# Side chains at the interface of a minibinder and the kinase RsbW

A phenylalanine on one of the target's helices stood at the centre of this site, surrounded by binder side chains. The target was the serine/threonine-protein kinase RsbW from Rhodococcus sp. OK302, and the binder was a 65-residue miniprotein. All structures and effects on binding described here were computed, and none was measured.

Target sequence: MLYRSTIEIPTHPAPFTTTALRELIAKLTRDCGVDADTTADLMLAINEAAIFLLSHAARDNVLKCQCALQTGVLRVMLATRMGSQIPPDPYSFELYLVRQLVDRMDLELHSESSASSPTAILVLEKVISRNAL

Starting binder: MKRYSLRIVYRKGGRIYRYEFSFSELDDLIFVLDFYMALVYMQDVEELEVVIRRGDKIFRFRPKR

Predicted structure:
Amino acid sequence: MLYRSTIEIPTHPAPFTTTALRELIAKLTRDCGVDADTTADLMLAINEAAIFLLSHAARDNVLKCQCALQTGVLRVMLATRMGSQIPPDPYSFELYLVRQLVDRMDLELHSESSASSPTAILVLEKVISRNAL
Amino acid sequence: MKRYSLRIVYRKGGRIYRYEFSFSELDDLIFVLDFYMALVYMQDVEELEVVIRRGDKIFRFRPKR
């Protein structure tokens, strides 16, 4: 069974808009019978991942989020255009916390031209355990 | 006992600052965490430690210096 949700939030003024991402995760996990502790961990993880990307995001842009749950694996992809070409610090508190809360985290930087800042893509994966019957 | 706790400890200007919070709701933990992490980044603090507890799990962040 495949569950999929997509949302965009503006990059500026950003910090209070991560509530929508947490609500998206909470709904997806609730609809799929995911336990409360895993749900809380994923809500925290997506929040910190979004803060990390928003701190590097270009003004007047969006943060795109795609969440999909298939065959017991939740995959979250967050993407935004960066505000500069300075590489993000992979050892930040936000990414530390995300790494503790999910099974896999990958950060990718994609450029389509030298005239624009790259797109940062952060992919999170968590193997999902459902509540026992 | 509340399900979430947050402890933030750091040094600034020769003084040690320690903040401890407990929460029943995840959203309250997140609000307070995000507020203080923004302040910590603005202040260029030393010897930062952040500890988050969620039920039986503890997450401890101590950046290398």
């Amino acid at each position: 069974m495949l569950y999929r949700s997509t949302i965009e939030i503006p990059t500026h003024p950003a910090p209070f808009t991560t509530t929508a991402l947490r609500e998206l995760i909470a709904k997806l996990t609730r609809d799929c019978g995911v336990d409360a502790d895993t749900t809380a961990d994923l809500m925290l993880a997506i929040n910190e991942a979004a803060i990390f990307l928003l701190s590097h995001a270009a003004r007047d842009n969006v943060l795109k989020c795609q969440c999909a749950l298939q065959t017991g694996v939740l995959r979250v992809m967050l993407a935004t255009r960066m505000g500069s070409q300075i590489p993000p610090d992979p050892y930040s508190f936000e990414l530390y916390l995300v790494r503790q809360l999910v099974d896999r985290m990958d950060l990718e930087l994609h450029s389509e031209s030298s005239a624009s800042s790259p797109t940062a893509i952060l992919v999170l994966e968590k193997v999902i355990s459902r509540n026992a019957l | 006992m509340k399900r979430y706790s947050l402890r933030i400890v750091y040094r600034k200007g020769g003084r040690i600052y320690r903040y401890e919070f407990s929460f029943s709701e995840l959203d309250d933990l997140i609000f307070v965490l995000d507020f203080y992490m923004a302040l910590v980044y603005m202040q260029d603090v030393e010897e930062l430690e952040v500890v988050i507890r969620r039920g039986d799990k503890i997450f401890r962040f101590r950046p290398k210096r």

That phenylalanine, the target's Phe93, lay in a largely nonpolar patch with Tyr96, Leu97 and Leu101. A neighbouring stretch carried the acidic Asp37, Asp41 and Glu48. The binder met this surface with its first helix, its third and fourth strands and a loop near its N-terminus. Each variant was built on the template, meaning the best design up to that point, and compared with it.

## 1. Asparagine in place of Asp34

Asparagine in place of Asp34, on the binder's helix, left predicted affinity about the same. The aspartate had hydrogen-bonded to the target's Asn47 and touched Ile51, but sat near the like charge of Glu48. The neutral amide kept the first two contacts and added a hydrogen bond to Glu48. Despite the tidier chemistry, the template retained aspartate.

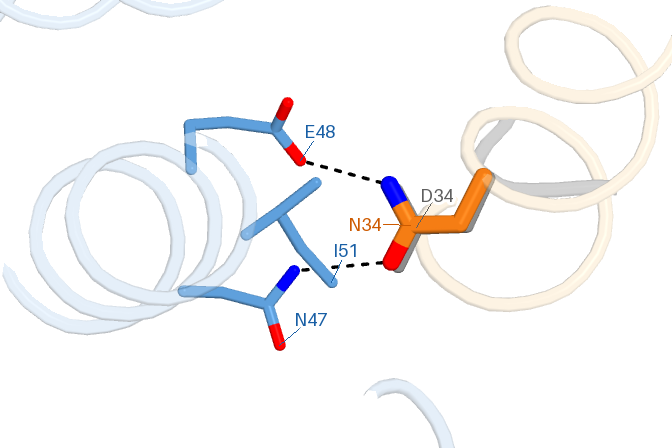
Asparagine in place of Asp34, with the old side chain gray, the new one orange and the target's Asn47, Glu48 and Ile51 blue. Dashes in these pictures mark polar contacts in a single prediction; only those that persist from model to model count as bonds in the text.

## 2. Valine in place of Leu33

Valine in place of the binder's Leu33 was predicted to diminish binding sharply. Leucine had reached from the helix to the target's Phe93, whereas the variant could not be placed reliably on the target. Valine's shorter reach and poorer fit to helices may both have mattered.

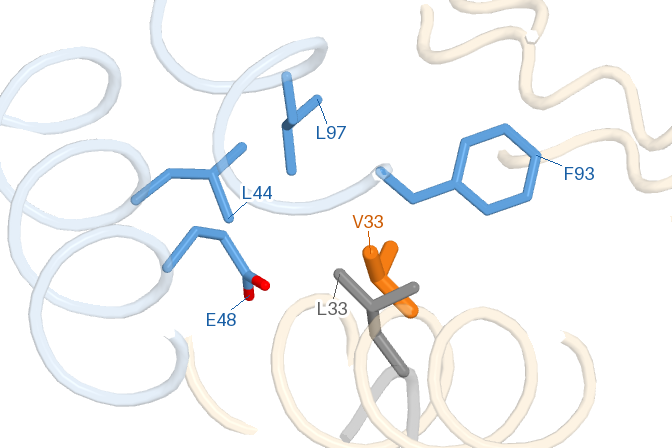
Valine in place of Leu33, near the target's Leu44, Glu48, Phe93 and Leu97.

## 3. Glutamate in place of Phe31

Glutamate in place of Phe31, also on the binder's helix, was predicted to boost binding. Neither residue made lasting contact with the target, so the interface offered no explanation. A charged side chain may simply have suited the position better than a greasy ring. This variant became the template.

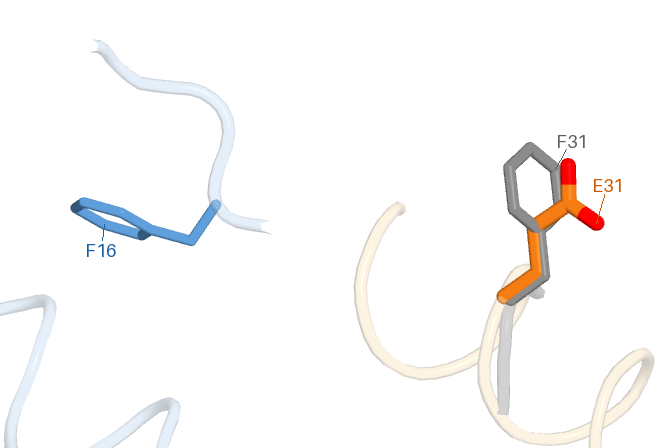
Glutamate in place of Phe31, with the target's Phe16.

## 4. Arginine in place of Lys57

With arginine in place of Lys57, on the binder's fourth strand, predicted affinity hardly moved. Lysine had only grazed the target's Asp41. Arginine formed a salt bridge with it and a hydrogen bond to the backbone of Gln100, but such bonds often do little more than repay the cost of displacing water. The template kept lysine.

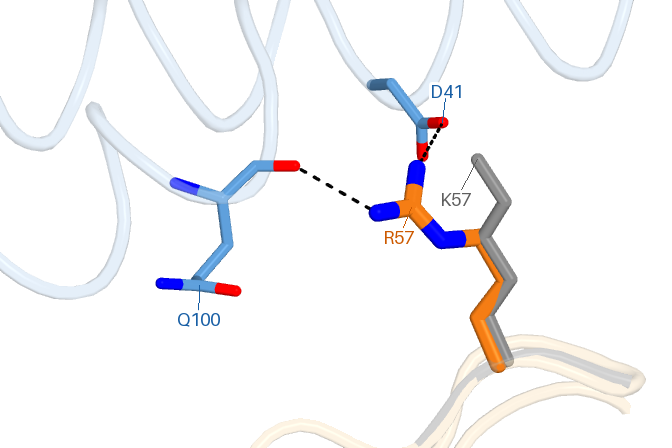
Arginine in place of Lys57, beside the target's Asp41 and Gln100.

## 5. Tyrosine in place of Leu26

Tyrosine in place of the binder's Leu26 brought a large predicted loss. Leucine had rested against the target's Ala40 and Met43, and with tyrosine no dependable model of the complex emerged. The rigid ring was probably too bulky for this spot between helices.

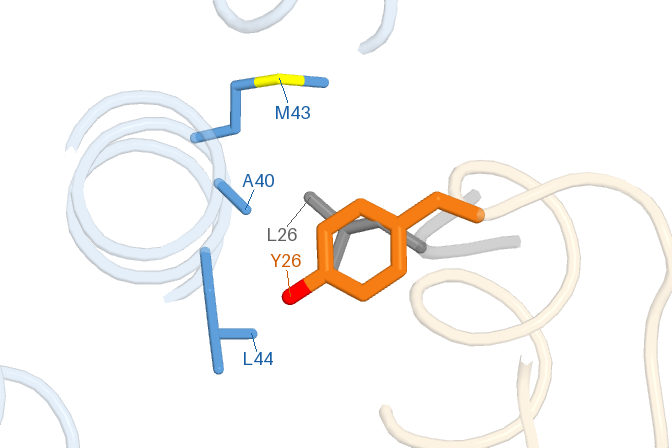
Tyrosine in place of Leu26, near the target's Ala40, Met43 and Leu44.

## 6. Serine in place of Phe61

Serine in place of Phe61, on the binder's fourth strand, was expected to reduce affinity. The ring had covered the target's Ser92, Phe93 and Tyr96. Serine reached only Phe93, hydrogen-bonding to its backbone. Nearby contacts shifted too, with the binder's Ile52 leaving Phe93 and its Phe59 leaving Leu97. A small polar group apparently could not replace the aromatic surface.

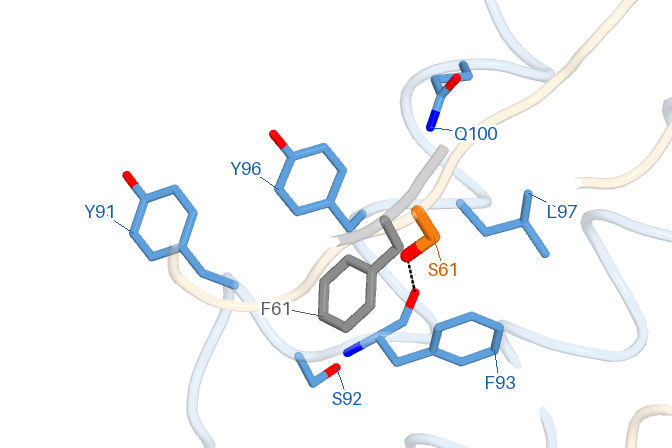
Serine in place of Phe61, with the target's Ser92, Phe93 and Tyr96.

## 7. Leucine in place of Tyr41

Predicted affinity fell steeply with leucine in place of the binder's Tyr41. From the helix, tyrosine had lain against the target's Glu94 and hydrogen-bonded to both it and the backbone of Phe93. Leucine, shorter and without a donor, scarcely reached either, suggesting that length and polarity counted here.

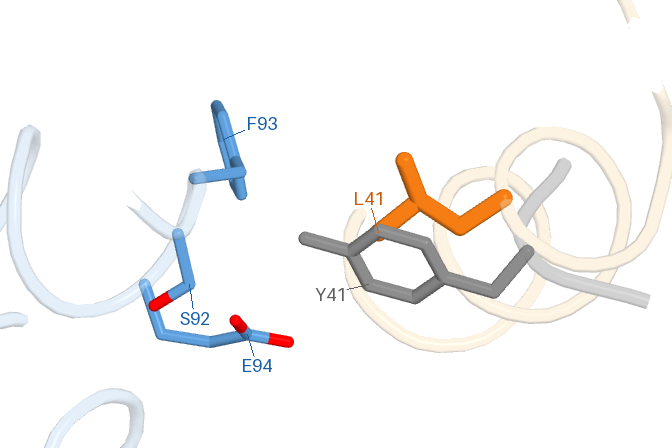
Leucine in place of Tyr41, near the target's Phe93 and Glu94.

## 8. Histidine in place of Arg3

Histidine in place of Arg3, in the binder's N-terminal loop, gave a large predicted loss. Arginine had formed a salt bridge with the target's Asp37, which the shorter, mostly neutral histidine only brushed. A new contact between the binder's Arg54 and the target's Ala40 evidently did not compensate.

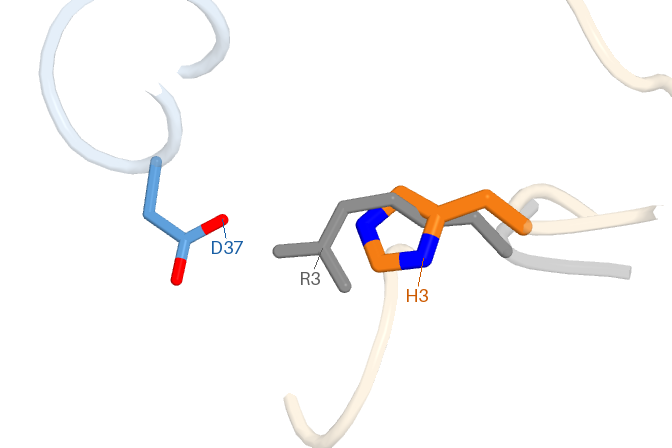
Histidine in place of Arg3, beside the target's Asp37.

## 9. Leucine in place of Arg3

Leucine in place of the binder's Arg3 was predicted to diminish binding. It made no persistent target contact, and the binder's Arg54 again touched the target's Ala40. Both replacements gave up the salt bridge to Asp37, the likely cause of both losses, though the contacts did not explain why histidine fared worse.

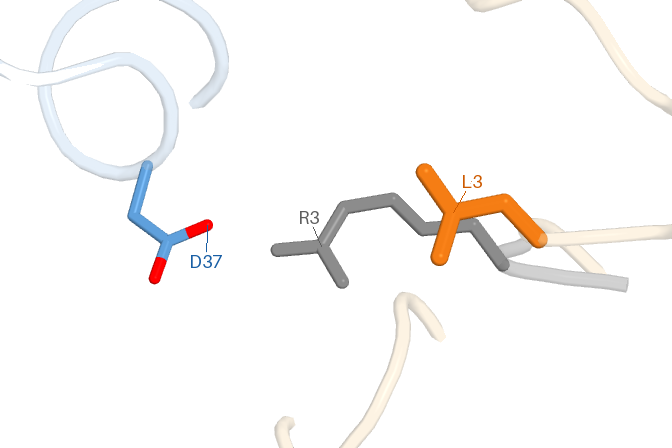
Leucine in place of Arg3, with the target's Asp37.

## 10. Changes at positions 34, 37 and 61

Phenylalanine in place of both Asp34 and Met37, with tryptophan in place of Phe61, was expected to reduce affinity greatly. The binder's Phe34 still touched the target's Ile51 but could not hydrogen-bond to Asn47. Phe37 stayed against Phe93, and Trp61 added a hydrogen bond to the backbone of Tyr91. Meanwhile, the binder's Tyr41 lost hold of the target's Glu94. The larger rings may have crowded the interface, but none could be blamed individually.

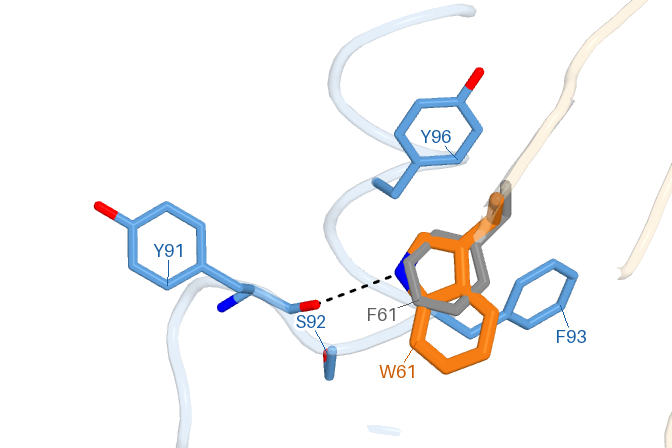
Tryptophan in place of Phe61, among the target's Tyr91, Ser92, Phe93 and Tyr96.

## 11. Changes at positions 41, 59 and 61

Histidine in place of Tyr41, glutamine in place of Phe59 and tryptophan in place of Phe61 together produced a predicted loss. The binder's His41 lacked tyrosine's hydrogen bonds and hardly met the target's Glu94. Gln59 traded the target's Leu101 for Tyr96, while Trp61 kept the old ring's partners. The binder's Arg54 also parted from the target's Asp37. These effects could not be separated.

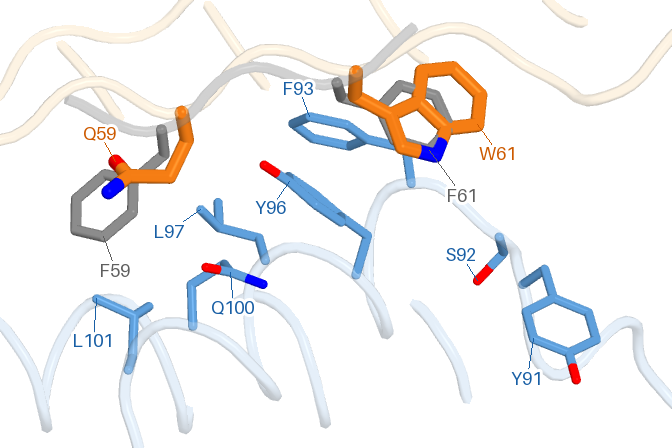
Tryptophan in place of Phe61 and glutamine in place of Phe59, with the target's Phe93, Tyr96, Leu97, Gln100 and Leu101.

## 12. Phenylalanine in place of Met37

With phenylalanine in place of the binder's Met37 alone, predicted affinity fell. Methionine had touched the target's Phe93, and the ring additionally reached Glu48, Glu94 and Leu97. However, the binder's Leu33, Val50 and Ile52 lost contact with Phe93 as its Val40 and Leu48 gained it. The stiffer side chain seemed to rearrange a cluster that flexible methionine had accommodated.

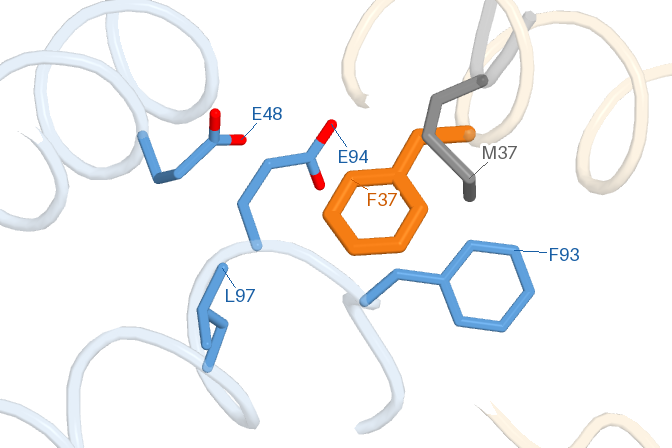
Phenylalanine in place of Met37, among the target's Glu48, Phe93, Glu94 and Leu97.

## 13. Arginine in place of Tyr41

Arginine in place of the binder's Tyr41 was predicted to leave binding essentially unchanged. A salt bridge to the target's Glu94 replaced tyrosine's hydrogen bonds and ring contact. Set beside leucine and histidine, this suggested that the position needed a donor long enough to engage Glu94. Tyrosine stayed in the template.

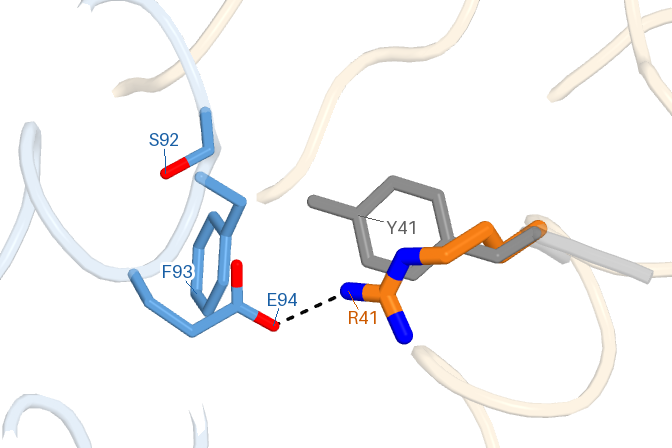
Arginine in place of Tyr41, beside the target's Phe93 and Glu94.

## 14. Changes at positions 30, 34 and 60

Proline in place of both Ile30 and Asp34, with histidine in place of Arg60, led to a large predicted loss. The binder's Ile30 had touched the target's Arg22, Leu44 and Asn47, Asp34 had bonded to Asn47, and the backbone of Arg60 had bonded to Tyr96. The variant gave no trustworthy bound arrangement. The prolines plausibly disrupted the helix, although no change was tested alone.

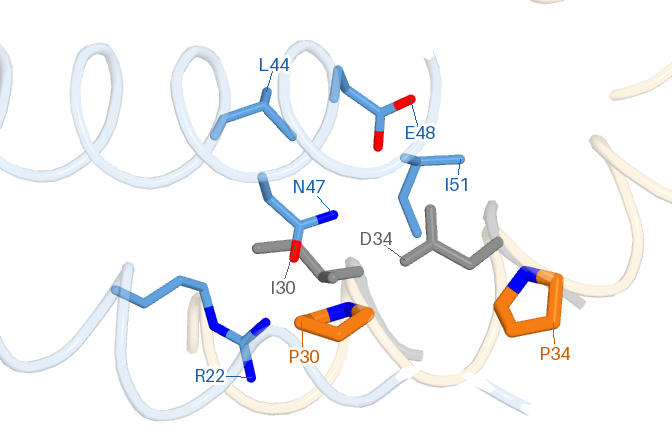
Proline in place of Ile30 and Asp34, laid onto the template's pose near the target's Arg22, Leu44, Asn47, Glu48 and Ile51.

## 15. Phenylalanine in place of Leu26

Phenylalanine in place of the binder's Leu26 was expected to reduce affinity severely. As with tyrosine, leucine's fit against the target's Ala40 and Met43 gave way to an uncertain complex. Since this ring had no hydroxyl, aromatic size or shape was the likelier problem in both cases.

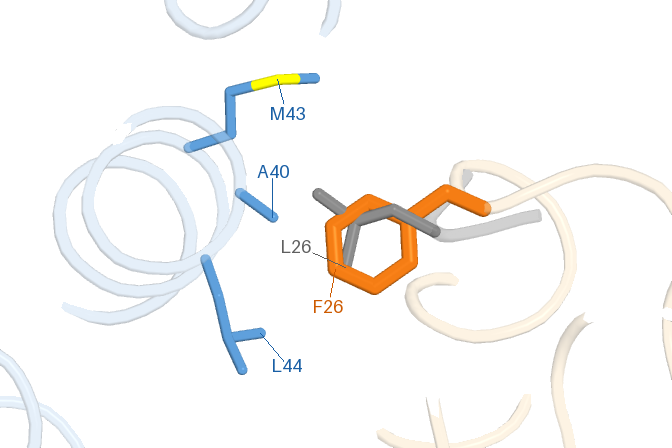
Phenylalanine in place of Leu26, near the target's Ala40, Met43 and Leu44.

## 16. Changes at positions 52, 57 and 61

Valine in place of Ile52, arginine in place of Lys57 and tyrosine in place of Phe61 together yielded a predicted gain. On the binder's third strand, Val52 kept the target's Phe93 but gave up Leu97. Arg57 again engaged Asp41 and the backbone of Gln100. Tyr61 preserved the ring contacts and added hydrogen bonds to the backbones of Tyr91 and Phe93. Arginine alone had made little difference, and the other changes were never isolated, so the credit belonged to the set. All three entered the template.

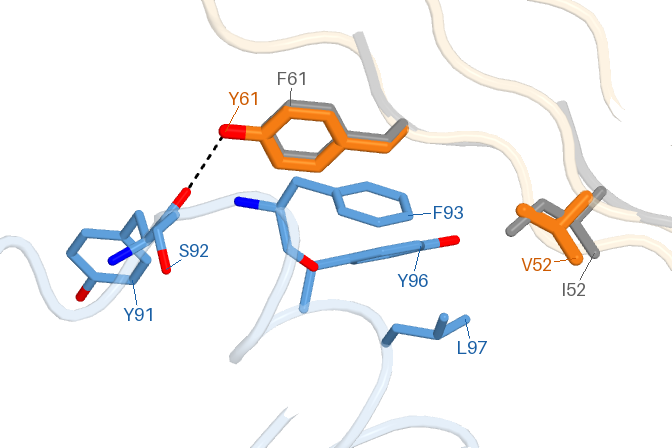
Tyrosine in place of Phe61 and valine in place of Ile52, with the target's Tyr91, Ser92, Phe93, Tyr96 and Leu97.

## 17. Proline in place of Asp56

Predicted affinity held steady with proline in place of the binder's Asp56. Neither residue consistently touched the target, and loops often tolerate proline better than helices do. The change was not carried forward.

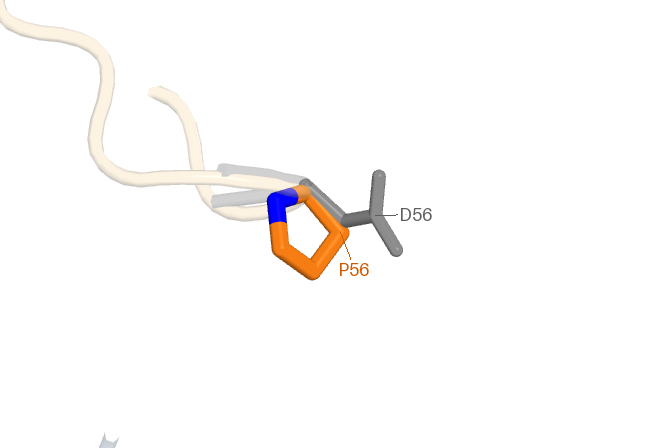
Proline in place of Asp56, with no target residue close enough to be drawn.

## 18. Lysine in place of Asp34

Lysine in place of the binder's Asp34 was predicted to diminish binding drastically. A positive charge might have complemented the target's Glu48, yet no convincing complex was modelled. Since asparagine had been tolerated, a compact partner for Asn47 probably mattered more than charge.

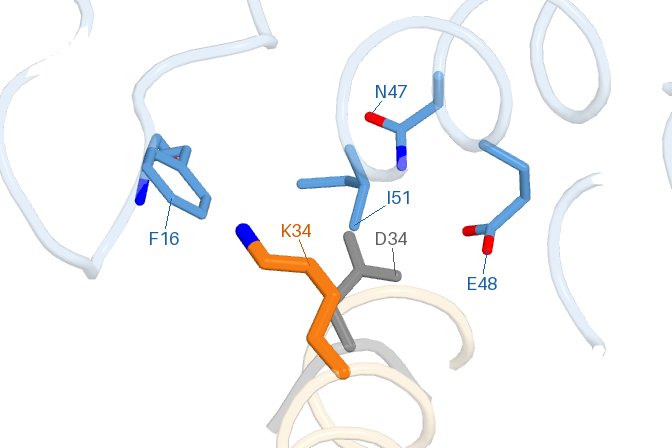
Lysine in place of Asp34, laid onto the template's pose near the target's Asn47, Glu48 and Ile51.

## 19. Tyrosine in place of Phe59

Tyrosine in place of Phe59, on the binder's fourth strand, resulted in a predicted loss. Both rings lay against the target's Leu97, Gln100 and Leu101, but the binder's Arg57 lost its hydrogen bond to the backbone of Gln100. The added hydroxyl may have disturbed that neighbour or sat poorly beside the leucines.

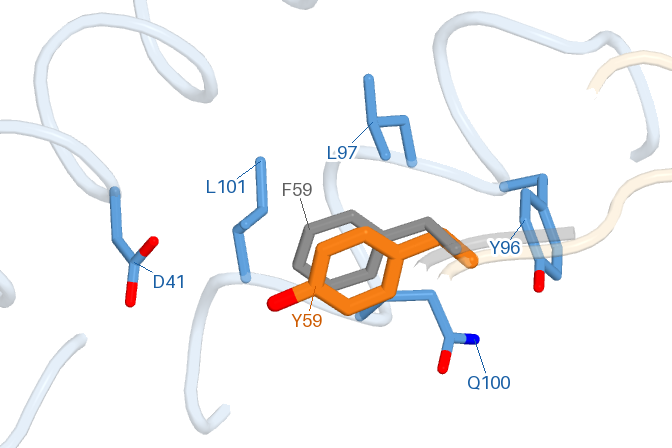
Tyrosine in place of Phe59, near the target's Asp41, Leu97, Gln100 and Leu101.

## The resulting design and what the target favored

Variant 16 was the best design overall. It differed from the start by Glu31, Val52, Arg57 and Tyr61, and had a confidently modelled interface and higher predicted affinity.

Final binder: MKRYSLRIVYRKGGRIYRYEFSFSELDDLIEVLDFYMALVYMQDVEELEVVVRRGDRIFRYRPKR

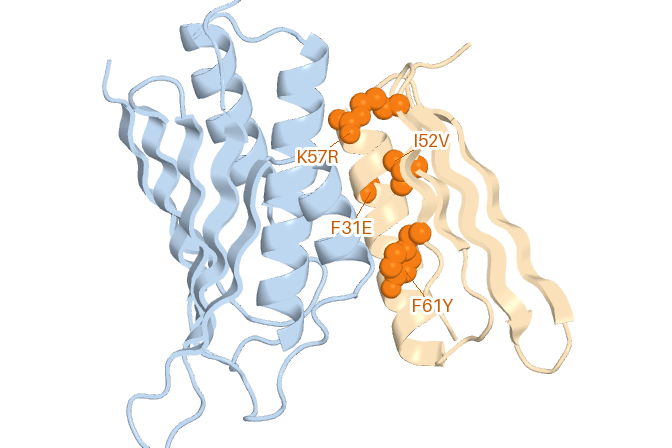
The whole final complex, with the target pale blue, the binder pale orange and the side chains that differ from the start as orange spheres.

The predictions favored a nonpolar cluster around the target's Phe93, formed by the binder's Leu33, Met37, Val50 and Val52 and an aromatic ring at 61, tyrosine in the best design. Phenylalanine at binder position 59 suited the target's Leu97 and Leu101, and leucine at 26 suited Ala40 and Met43. Away from the contacts, glutamate was preferred to phenylalanine at 31.

Among polar contacts, the predictions favored arginine at binder position 3 for the target's Asp37, aspartate or asparagine at 34 for Asn47, and tyrosine or arginine at 41 for Glu94. They argued against aromatic rings at binder positions 26 and 37, smaller side chains at 33 and 61, lysine at 34, a hydroxyl on the ring at 59 and, less certainly, prolines within the binding helix.